The binder covers a largely nonpolar stretch of helix on its target, an XRE family transcriptional regulator from Cereibacter, along with a charged patch at one end and a loop at the other. It is a 71-residue minibinder whose two helices lie against this surface.

Target sequence: MMDEEGAALPVWSRRLQQLTERSGLSQAELARRAGMSRDTYNRYCRGLTRPPRKKVLALAELFGVETWEIDPLEAGIAALRRESERSLEALGEQPIPSTPPYTLSPPSSGDPRMMHLRVDVDVRIETALRIAELLNREGSS

Starting binder sequence: SAVLSREEVIERLQSMERLYLEMLRSTREEGRRRGWPDSVVEAALAKATRLYERQVELLLEAVDAEYRAAQ

Predicted starting complex, target first:
């Protein structure tokens, strides 16, 4: 779309004009619903003034669209907000770790520096060897 | 004016940074609550960081393109 002088209109202006046409409502009625004067709405549609963020939010709510569908420079904030919400949902769906395959209890000796460790599970050979290595270091010499 | 002022660009960058830092905090908290391995948490943090950096680049490129077109 072009303005009256043939220059290309800003993207946000063109999108507002398209949304205005699709609504079938006058600029005066749309301005009233968005909480602004008709003159202000008209200046946005004509590309004379860029709507500030608060007005983009009001217009997006009015038309039932996302803010970036009106002003593309809102896309980064919208993307981060959406990812923040999606990441929390995805993390909440991760499996809960199972009960550990060992128990720790106080030693019969009562030594406060010691624990009784009980492991009664099948493990991979490499894991078994690593556990054996650690136990050998514990002082069987 | 049809082009964002420097102040408005800075405001948007600050908003993006706040969302990013909240994403990092929330990811670490949920990982602790769920008992996830450090590698899983680190991968999620790296994804958040890549998204943030990409969105900052795209914003600055779009602003720069608008400034050039207005000249």
């Amino acid at each position: 779309m072009m303005d009256e002088e043939g220059a290309a209109l800003p993207v946000w202006s063109r999108r507002l004009q398209q949304l205005t046409e699709r609504s079938g409502l006058s600029q005066a009625e749309l301005a009233r619903r968005a909480g602004m004067s008709r003159d202000t709405y008209n200046r946005y549609c004509r590309g004379l003034t860029r709507p500030p963020r608060k007005k983009v939010l009001a217009l997006a709510e009015l038309f039932g669209v996302e803010t970036w569908e009106i002003d593309p420079l809102e896309a980064g904030i919208a993307a981060l907000r959406r990812e923040s919400e999606r990441s929390l949902e995805a993390l909440g769906e991760q499996p809960i770790p199972s009960t550990p395959p060992y128990t720790l209890s106080p030693p019969s000796s009562g030594d406060p520096r010691m624990m009784h460790l009980r492991v009664d599970v099948d493990v991979r050979i490499e894991t078994a060897l690593r556990i054996a290595e650690l136990l050998n270091r514990e002082g069987s010499s | 004016s049809a082009v964002l002022s420097r102040e408005e660009v800075i405001e948007r960058l600050q908003s993006m940074e706040r969302l990013y830092l909240e994403m990092l905090r929330s990811t670490r908290e949920e990982g602790r609550r769920r008992g996830w391995p450090d590698s899983v948490v680190e991968a999620a943090l790296a994804k958040a960081t890549r998204l943030y950096e990409r969105q900052v680049e795209l914003l600055l490129e779009a602003v720069d393109a608008e400034y050039r077109a207005a000249q």

All structures and effects on binding here are computed rather than measured, each outcome reflecting how a model judges the predicted interface.

Which better describes the variant with isoleucine in place of Thr27, in the binder's first helix: a stronger predicted binder than the starting design, or a weaker one?

Result: Neither; it is predicted to bind about equally well. Threonine rests against target Leu91, whereas isoleucine only grazes target Leu88. Binder Glu30 also loses target Leu91, and binder Trp36 loses target Gln94, at no evident cost. The starting design stays.

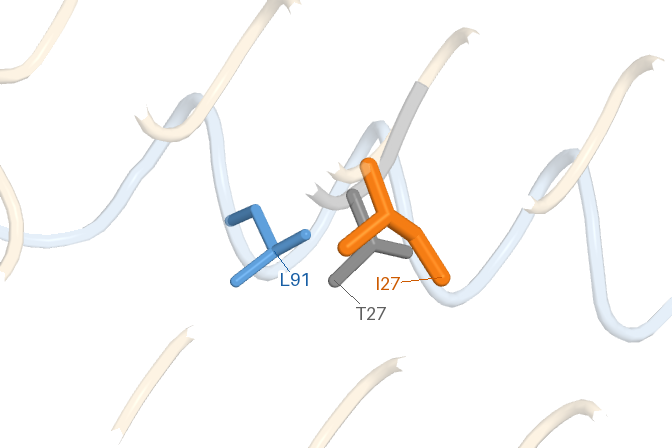
Isoleucine in place of binder Thr27 near target Leu91, with the old side chain gray, the new one orange and the target's residues blue. Each close-up shows one of several predicted models, with close polar atoms joined by dashes; the discussion ignores those that don't recur across predictions.

How does predicted affinity change with aspartate in place of Glu66, in the binder's second helix?

Result: Predicted affinity holds about steady. The shorter side chain gives up glutamate's contact with target Leu73 but keeps the salt bridge to target Arg50, suggesting that charge matters more than length here. Glutamate is retained.

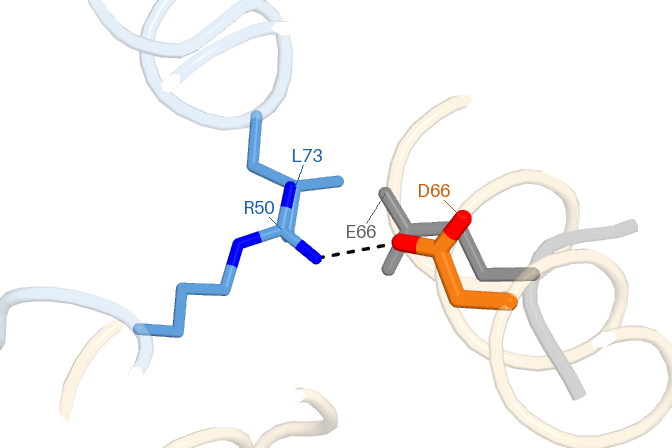
Aspartate in place of binder Glu66, with target Arg50 and Leu73.

What is the expected effect on complex formation of leucine in place of Met16, in the binder's first helix?

Result: Complex formation is predicted to be essentially unaffected. Methionine lies across target Gly76, Ile77 and Leu80, while leucine reaches only Ile77. The binder shifts and its Met23 picks up target Leu80, which may compensate. The substitution is not carried forward.

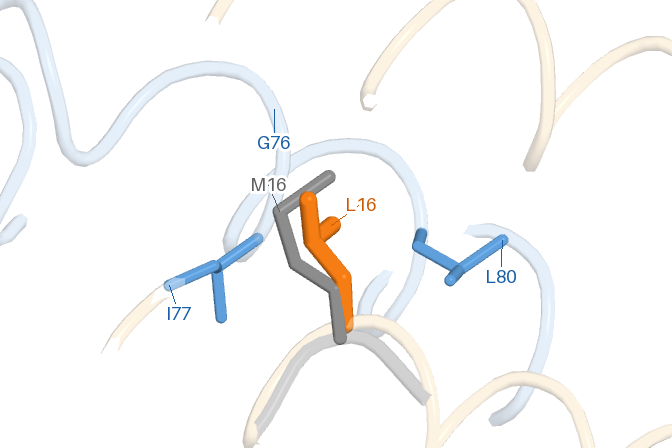
Leucine in place of binder Met16, with the old binder overlaid on the new pose beside target Gly76, Ile77 and Leu80.

How does modelled binding shift, if at all, with serine in place of the binder's Glu66?

Result: Modelled binding shifts downward from the starting design. The variant cannot be placed reliably on the target, so its contacts are unknown. Small, neutral serine cannot reproduce glutamate's salt bridge with target Arg50, a plausible reason for the decline.

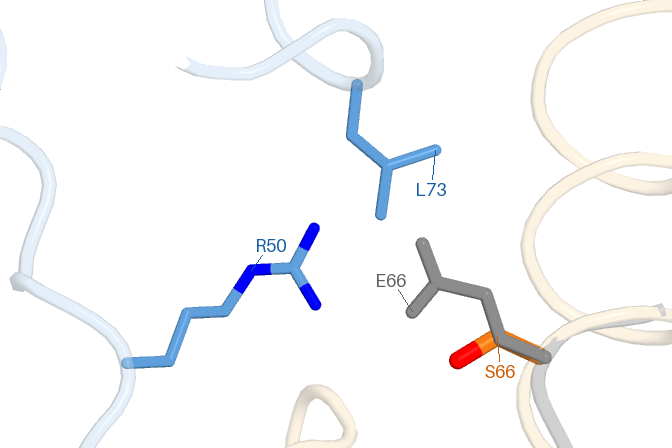
Serine in place of binder Glu66, overlaid on the earlier design's pose beside target Arg50 and Leu73.

Is the variant with phenylalanine in place of binder Met16 predicted to bind more strongly than the starting design, or more weakly?

Result: It is predicted to bind more weakly. No trustworthy bound arrangement emerges. Since leucine is tolerated here, the rigid aromatic ring may simply be too bulky for the space that methionine fills against target Gly76, Ile77 and Leu80.

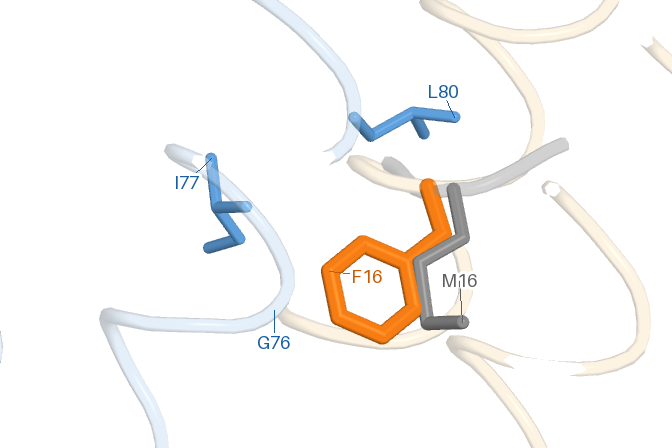
Phenylalanine in place of binder Met16, with target Gly76, Ile77 and Leu80.

What happens to predicted affinity with glutamine in place of the binder's Glu66?

Result: Predicted affinity falls. How this variant sits on the target is uncertain, but glutamine is nearly glutamate's shape without its charge. With aspartate tolerated and both neutral replacements worse, the likely requirement is a negative charge facing target Arg50.

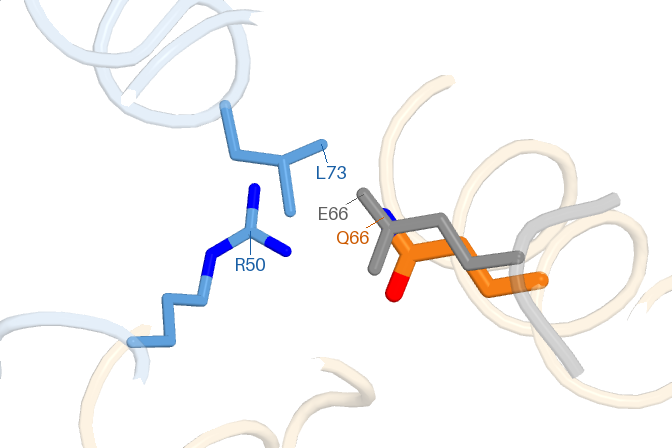
Glutamine in place of binder Glu66, with target Arg50 and Leu73.

What do you predict for complex formation with glutamine in place of Leu59, in the binder's second helix?

Result: Complex formation is predicted to stay much the same. Leucine only brushes target Leu73, while glutamine hydrogen-bonds to its backbone, and binder Val63 also comes against that residue. Losses elsewhere, including the hydrogen bond from binder Ala2 to target Arg50, may offset these gains. The starting design remains the best design so far.

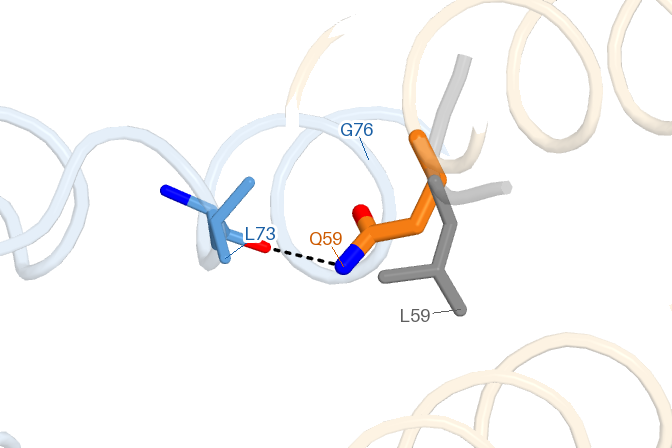
Glutamine in place of binder Leu59, with target Leu73 and Gly76.

Which way, if either, does computed binding move with phenylalanine in place of Leu51, in the binder's second helix?

Result: Computed binding moves sharply upward. Phenylalanine keeps leucine's contacts with target Leu80 and Glu83 and extends to target Ala79, although binder Gln55 loses target Gly76. The ring probably fills space beside the small alanine and buries more nonpolar surface. This variant becomes the best design so far.

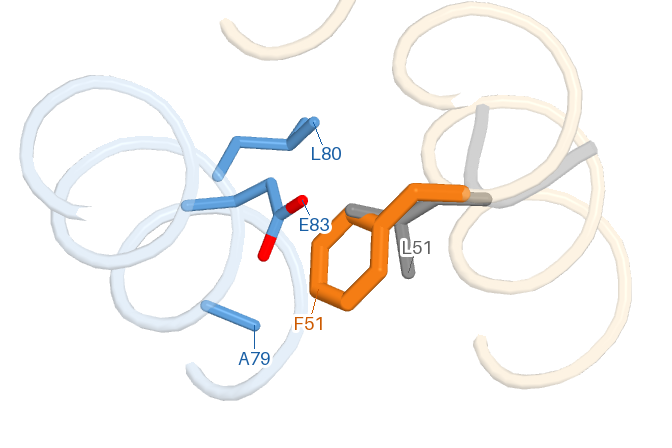
Phenylalanine in place of binder Leu51, with target Ala79, Leu80 and Glu83.

Does isoleucine in place of Pro37, in the loop joining the binder's helices, make a stronger or a weaker predicted binder than the best design so far?

Result: A weaker predicted binder. Proline has no consistent contact with the target, whereas isoleucine meets target Thr99, so the contacts do not explain the decline. Proline's restricted backbone may help shape the turn, and it is retained.

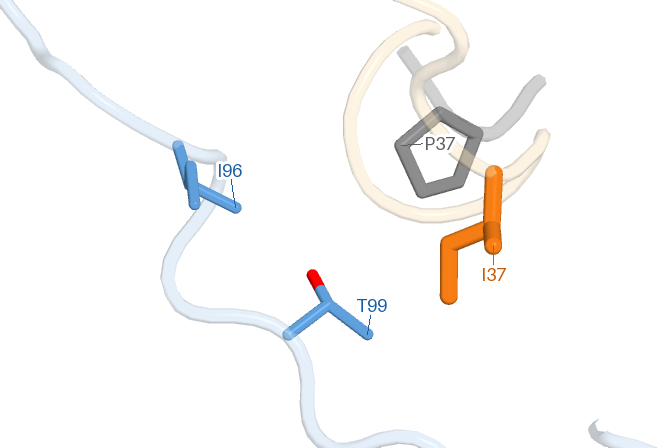
Isoleucine in place of binder Pro37, with target Ile96 and Thr99.

What change in predicted affinity follows from proline in place of Leu4, in the binder's N-terminal loop?

Result: Predicted affinity rises. Proline touches target Arg50 and Leu73 just as leucine does, so the benefit may come from a stiffer loop. Elsewhere, binder Arg12 trades its closeness to target Arg50 for contact with target Arg53, and binder Val40 meets target Pro97. Pro4 joins Phe51 in the best design so far.

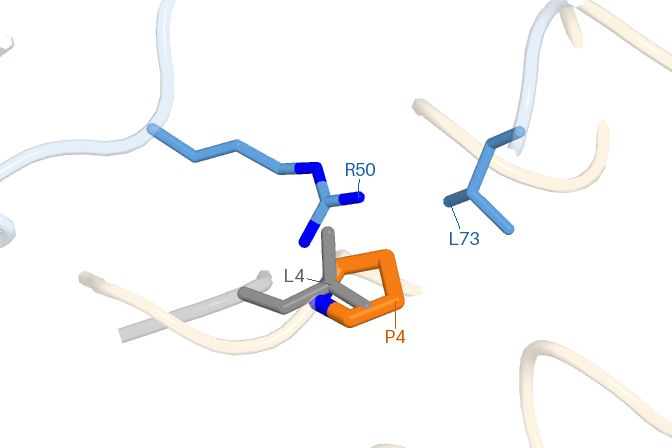
Proline in place of binder Leu4, with target Arg50 and Leu73.

With Pro4 and Phe51 now in the binder, how is isoleucine in place of its Thr27 expected to affect complex formation?

Result: It is predicted to leave complex formation about the same. In this design threonine only skims target Leu88 and Leu91, and isoleucine settles against Leu91. Binder Glu30 and Trp36 gain contacts while binder Val40 and Gln55 lose them, perhaps an even trade. Threonine stays.

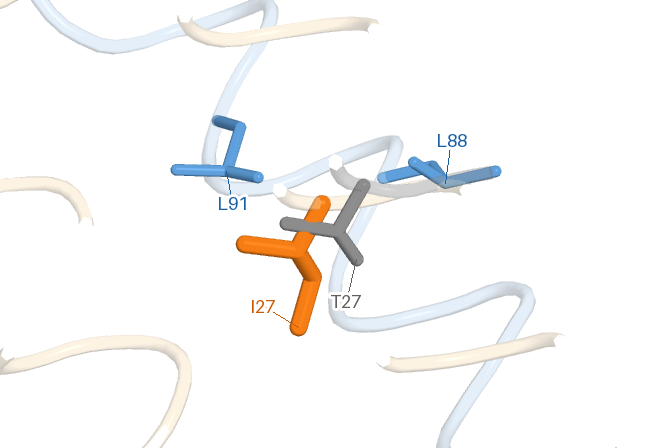
Isoleucine in place of binder Thr27, with target Leu88 and Leu91.

How does modelled binding shift, if at all, with methionine in place of Arg12, in the binder's first helix?

Result: Modelled binding shifts downward. Arginine forms salt bridges with target Asp71 and Glu74 and lies against target Leu73, Ile77 and the like-charged Arg53. Methionine keeps only Leu73, and binder Arg34 loses its hold on target Gly92. The lost salt bridges probably outweigh any relief from charge repulsion.

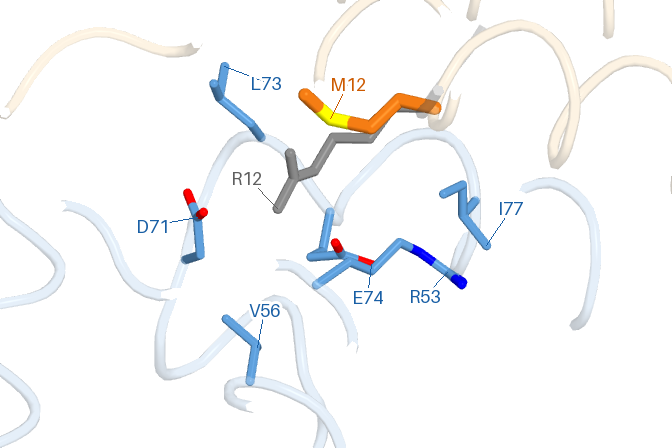
Methionine in place of binder Arg12, with target Arg53, Asp71, Leu73, Glu74 and Ile77.

Which better describes the variant with valine in place of binder Arg12: a stronger predicted binder than the best design so far, or a weaker one?

Result: A weaker predicted binder. Valine preserves the contacts with target Leu73 and Ile77 but offers nothing to the two acidic residues, and binder Val40, Gln55 and Val63 lose contacts too. Nonpolar packing alone appears insufficient here.

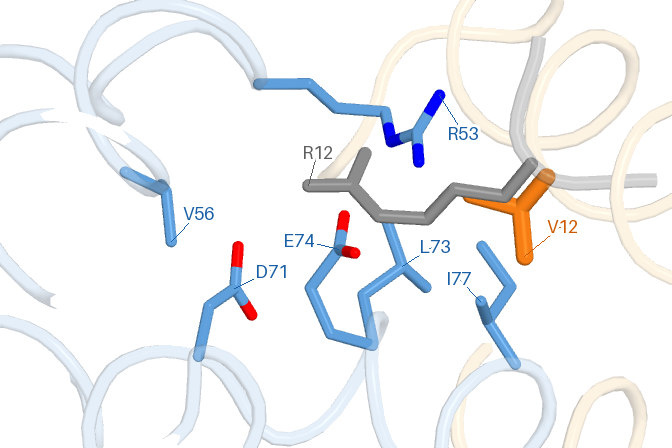
Valine in place of binder Arg12, with target Arg53, Asp71, Leu73, Glu74 and Ile77.

How does predicted affinity respond to tyrosine in place of the binder's Arg12?

Result: Predicted affinity falls. Tyrosine lies against target Arg53, Leu73, Glu74 and Ile77 and hydrogen-bonds to Glu74, but the salt bridges are gone, as is the link from binder Arg34 to target Gly92. A neutral hydrogen bond seems a poor replacement for paired charges, even with broad contact.

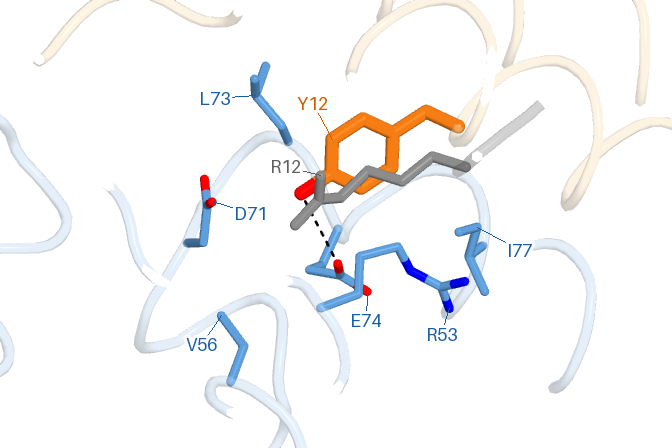
Tyrosine in place of binder Arg12, with target Arg53, Asp71, Leu73, Glu74 and Ile77.

What do you predict for complex formation with threonine in place of the binder's Arg12?

Result: Complex formation is predicted to be disfavored. Threonine scarcely reaches target Leu73 and Ile77 and forms no salt bridge. Target Arg50 pairs with binder Glu8 and parts from binder Ser1, Ala2 and Pro4. The missing positive charge is again the likely common cause, and arginine stays.

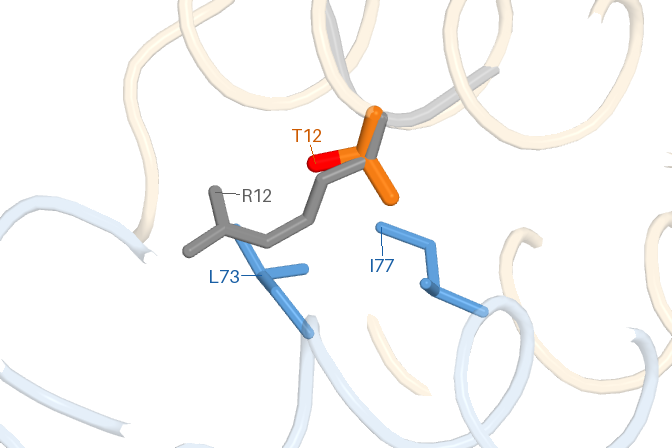
Threonine in place of binder Arg12, with the old binder overlaid on the new pose beside target Leu73 and Ile77.

Which way, if either, does computed binding move with leucine in place of Trp36, in the loop between the binder's helices?

Result: Computed binding moves upward. Tryptophan contacts target Leu91 and Ile96, whereas leucine contacts Leu91 and Gln94. Binder Thr27 gains a hydrogen bond to target Ser87 and, with binder Glu30, closes on target Leu91, although binder Val40 loses target Pro97 and binder Gln55 loses target Leu80. The smaller side chain may let this end of the binder sit more snugly. The substitution is kept.

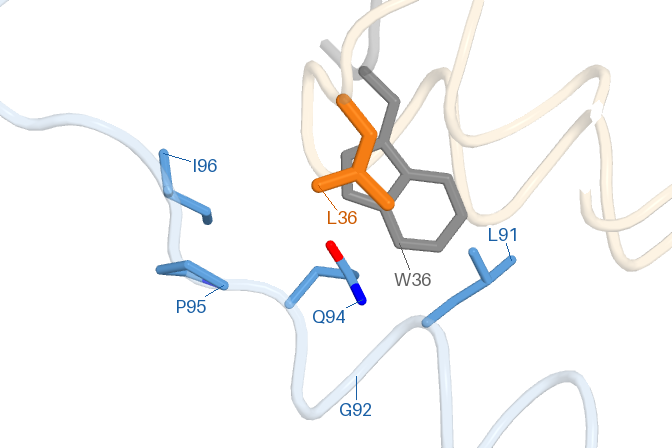
Leucine in place of binder Trp36, with target Leu91, Gly92, Gln94, Pro95 and Ile96.

The best design overall carries proline in place of Leu4, leucine in place of Trp36 and phenylalanine in place of Leu51. It is predicted to bind far better than the starting design, and its interface is modelled with confidence.

Final binder sequence: SAVPSREEVIERLQSMERLYLEMLRSTREEGRRRGLPDSVVEAALAKATRFYERQVELLLEAVDAEYRAAQ

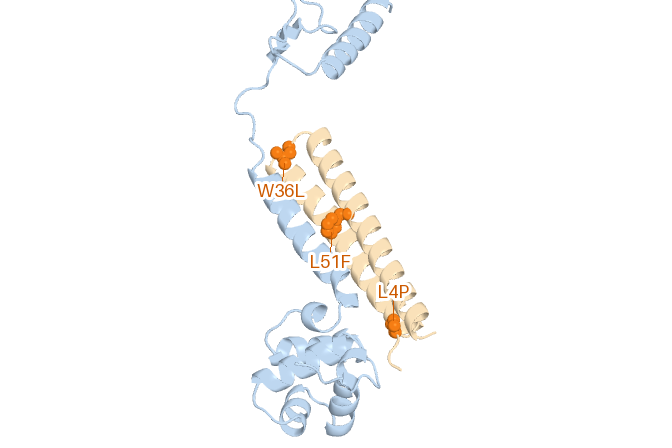
The whole final complex, with the target pale blue, the binder pale orange and the side chains that differ from the start as orange spheres.

Along the target's helix, the predictions favor nonpolar side chains sized to their sites. Binder Met16 and Leu19 cover target Ile77 and Leu80, and phenylalanine at binder position 51 spans target Ala79, Leu80 and Glu83. Near target Leu91, leucine is preferred to tryptophan at binder position 36, while isoleucine at position 27 brings no gain in either design tested.

At the charged patch, the predictions favor complementary charges: arginine at binder position 12 for target Asp71 and Glu74, and glutamate or aspartate at binder position 66 for target Arg50. They also favor proline at binder loop positions 4 and 37. The binder substitutions to avoid, on these predictions, are neutral side chains at positions 12 and 66, a ring as bulky as phenylalanine's at 16, and isoleucine at 37.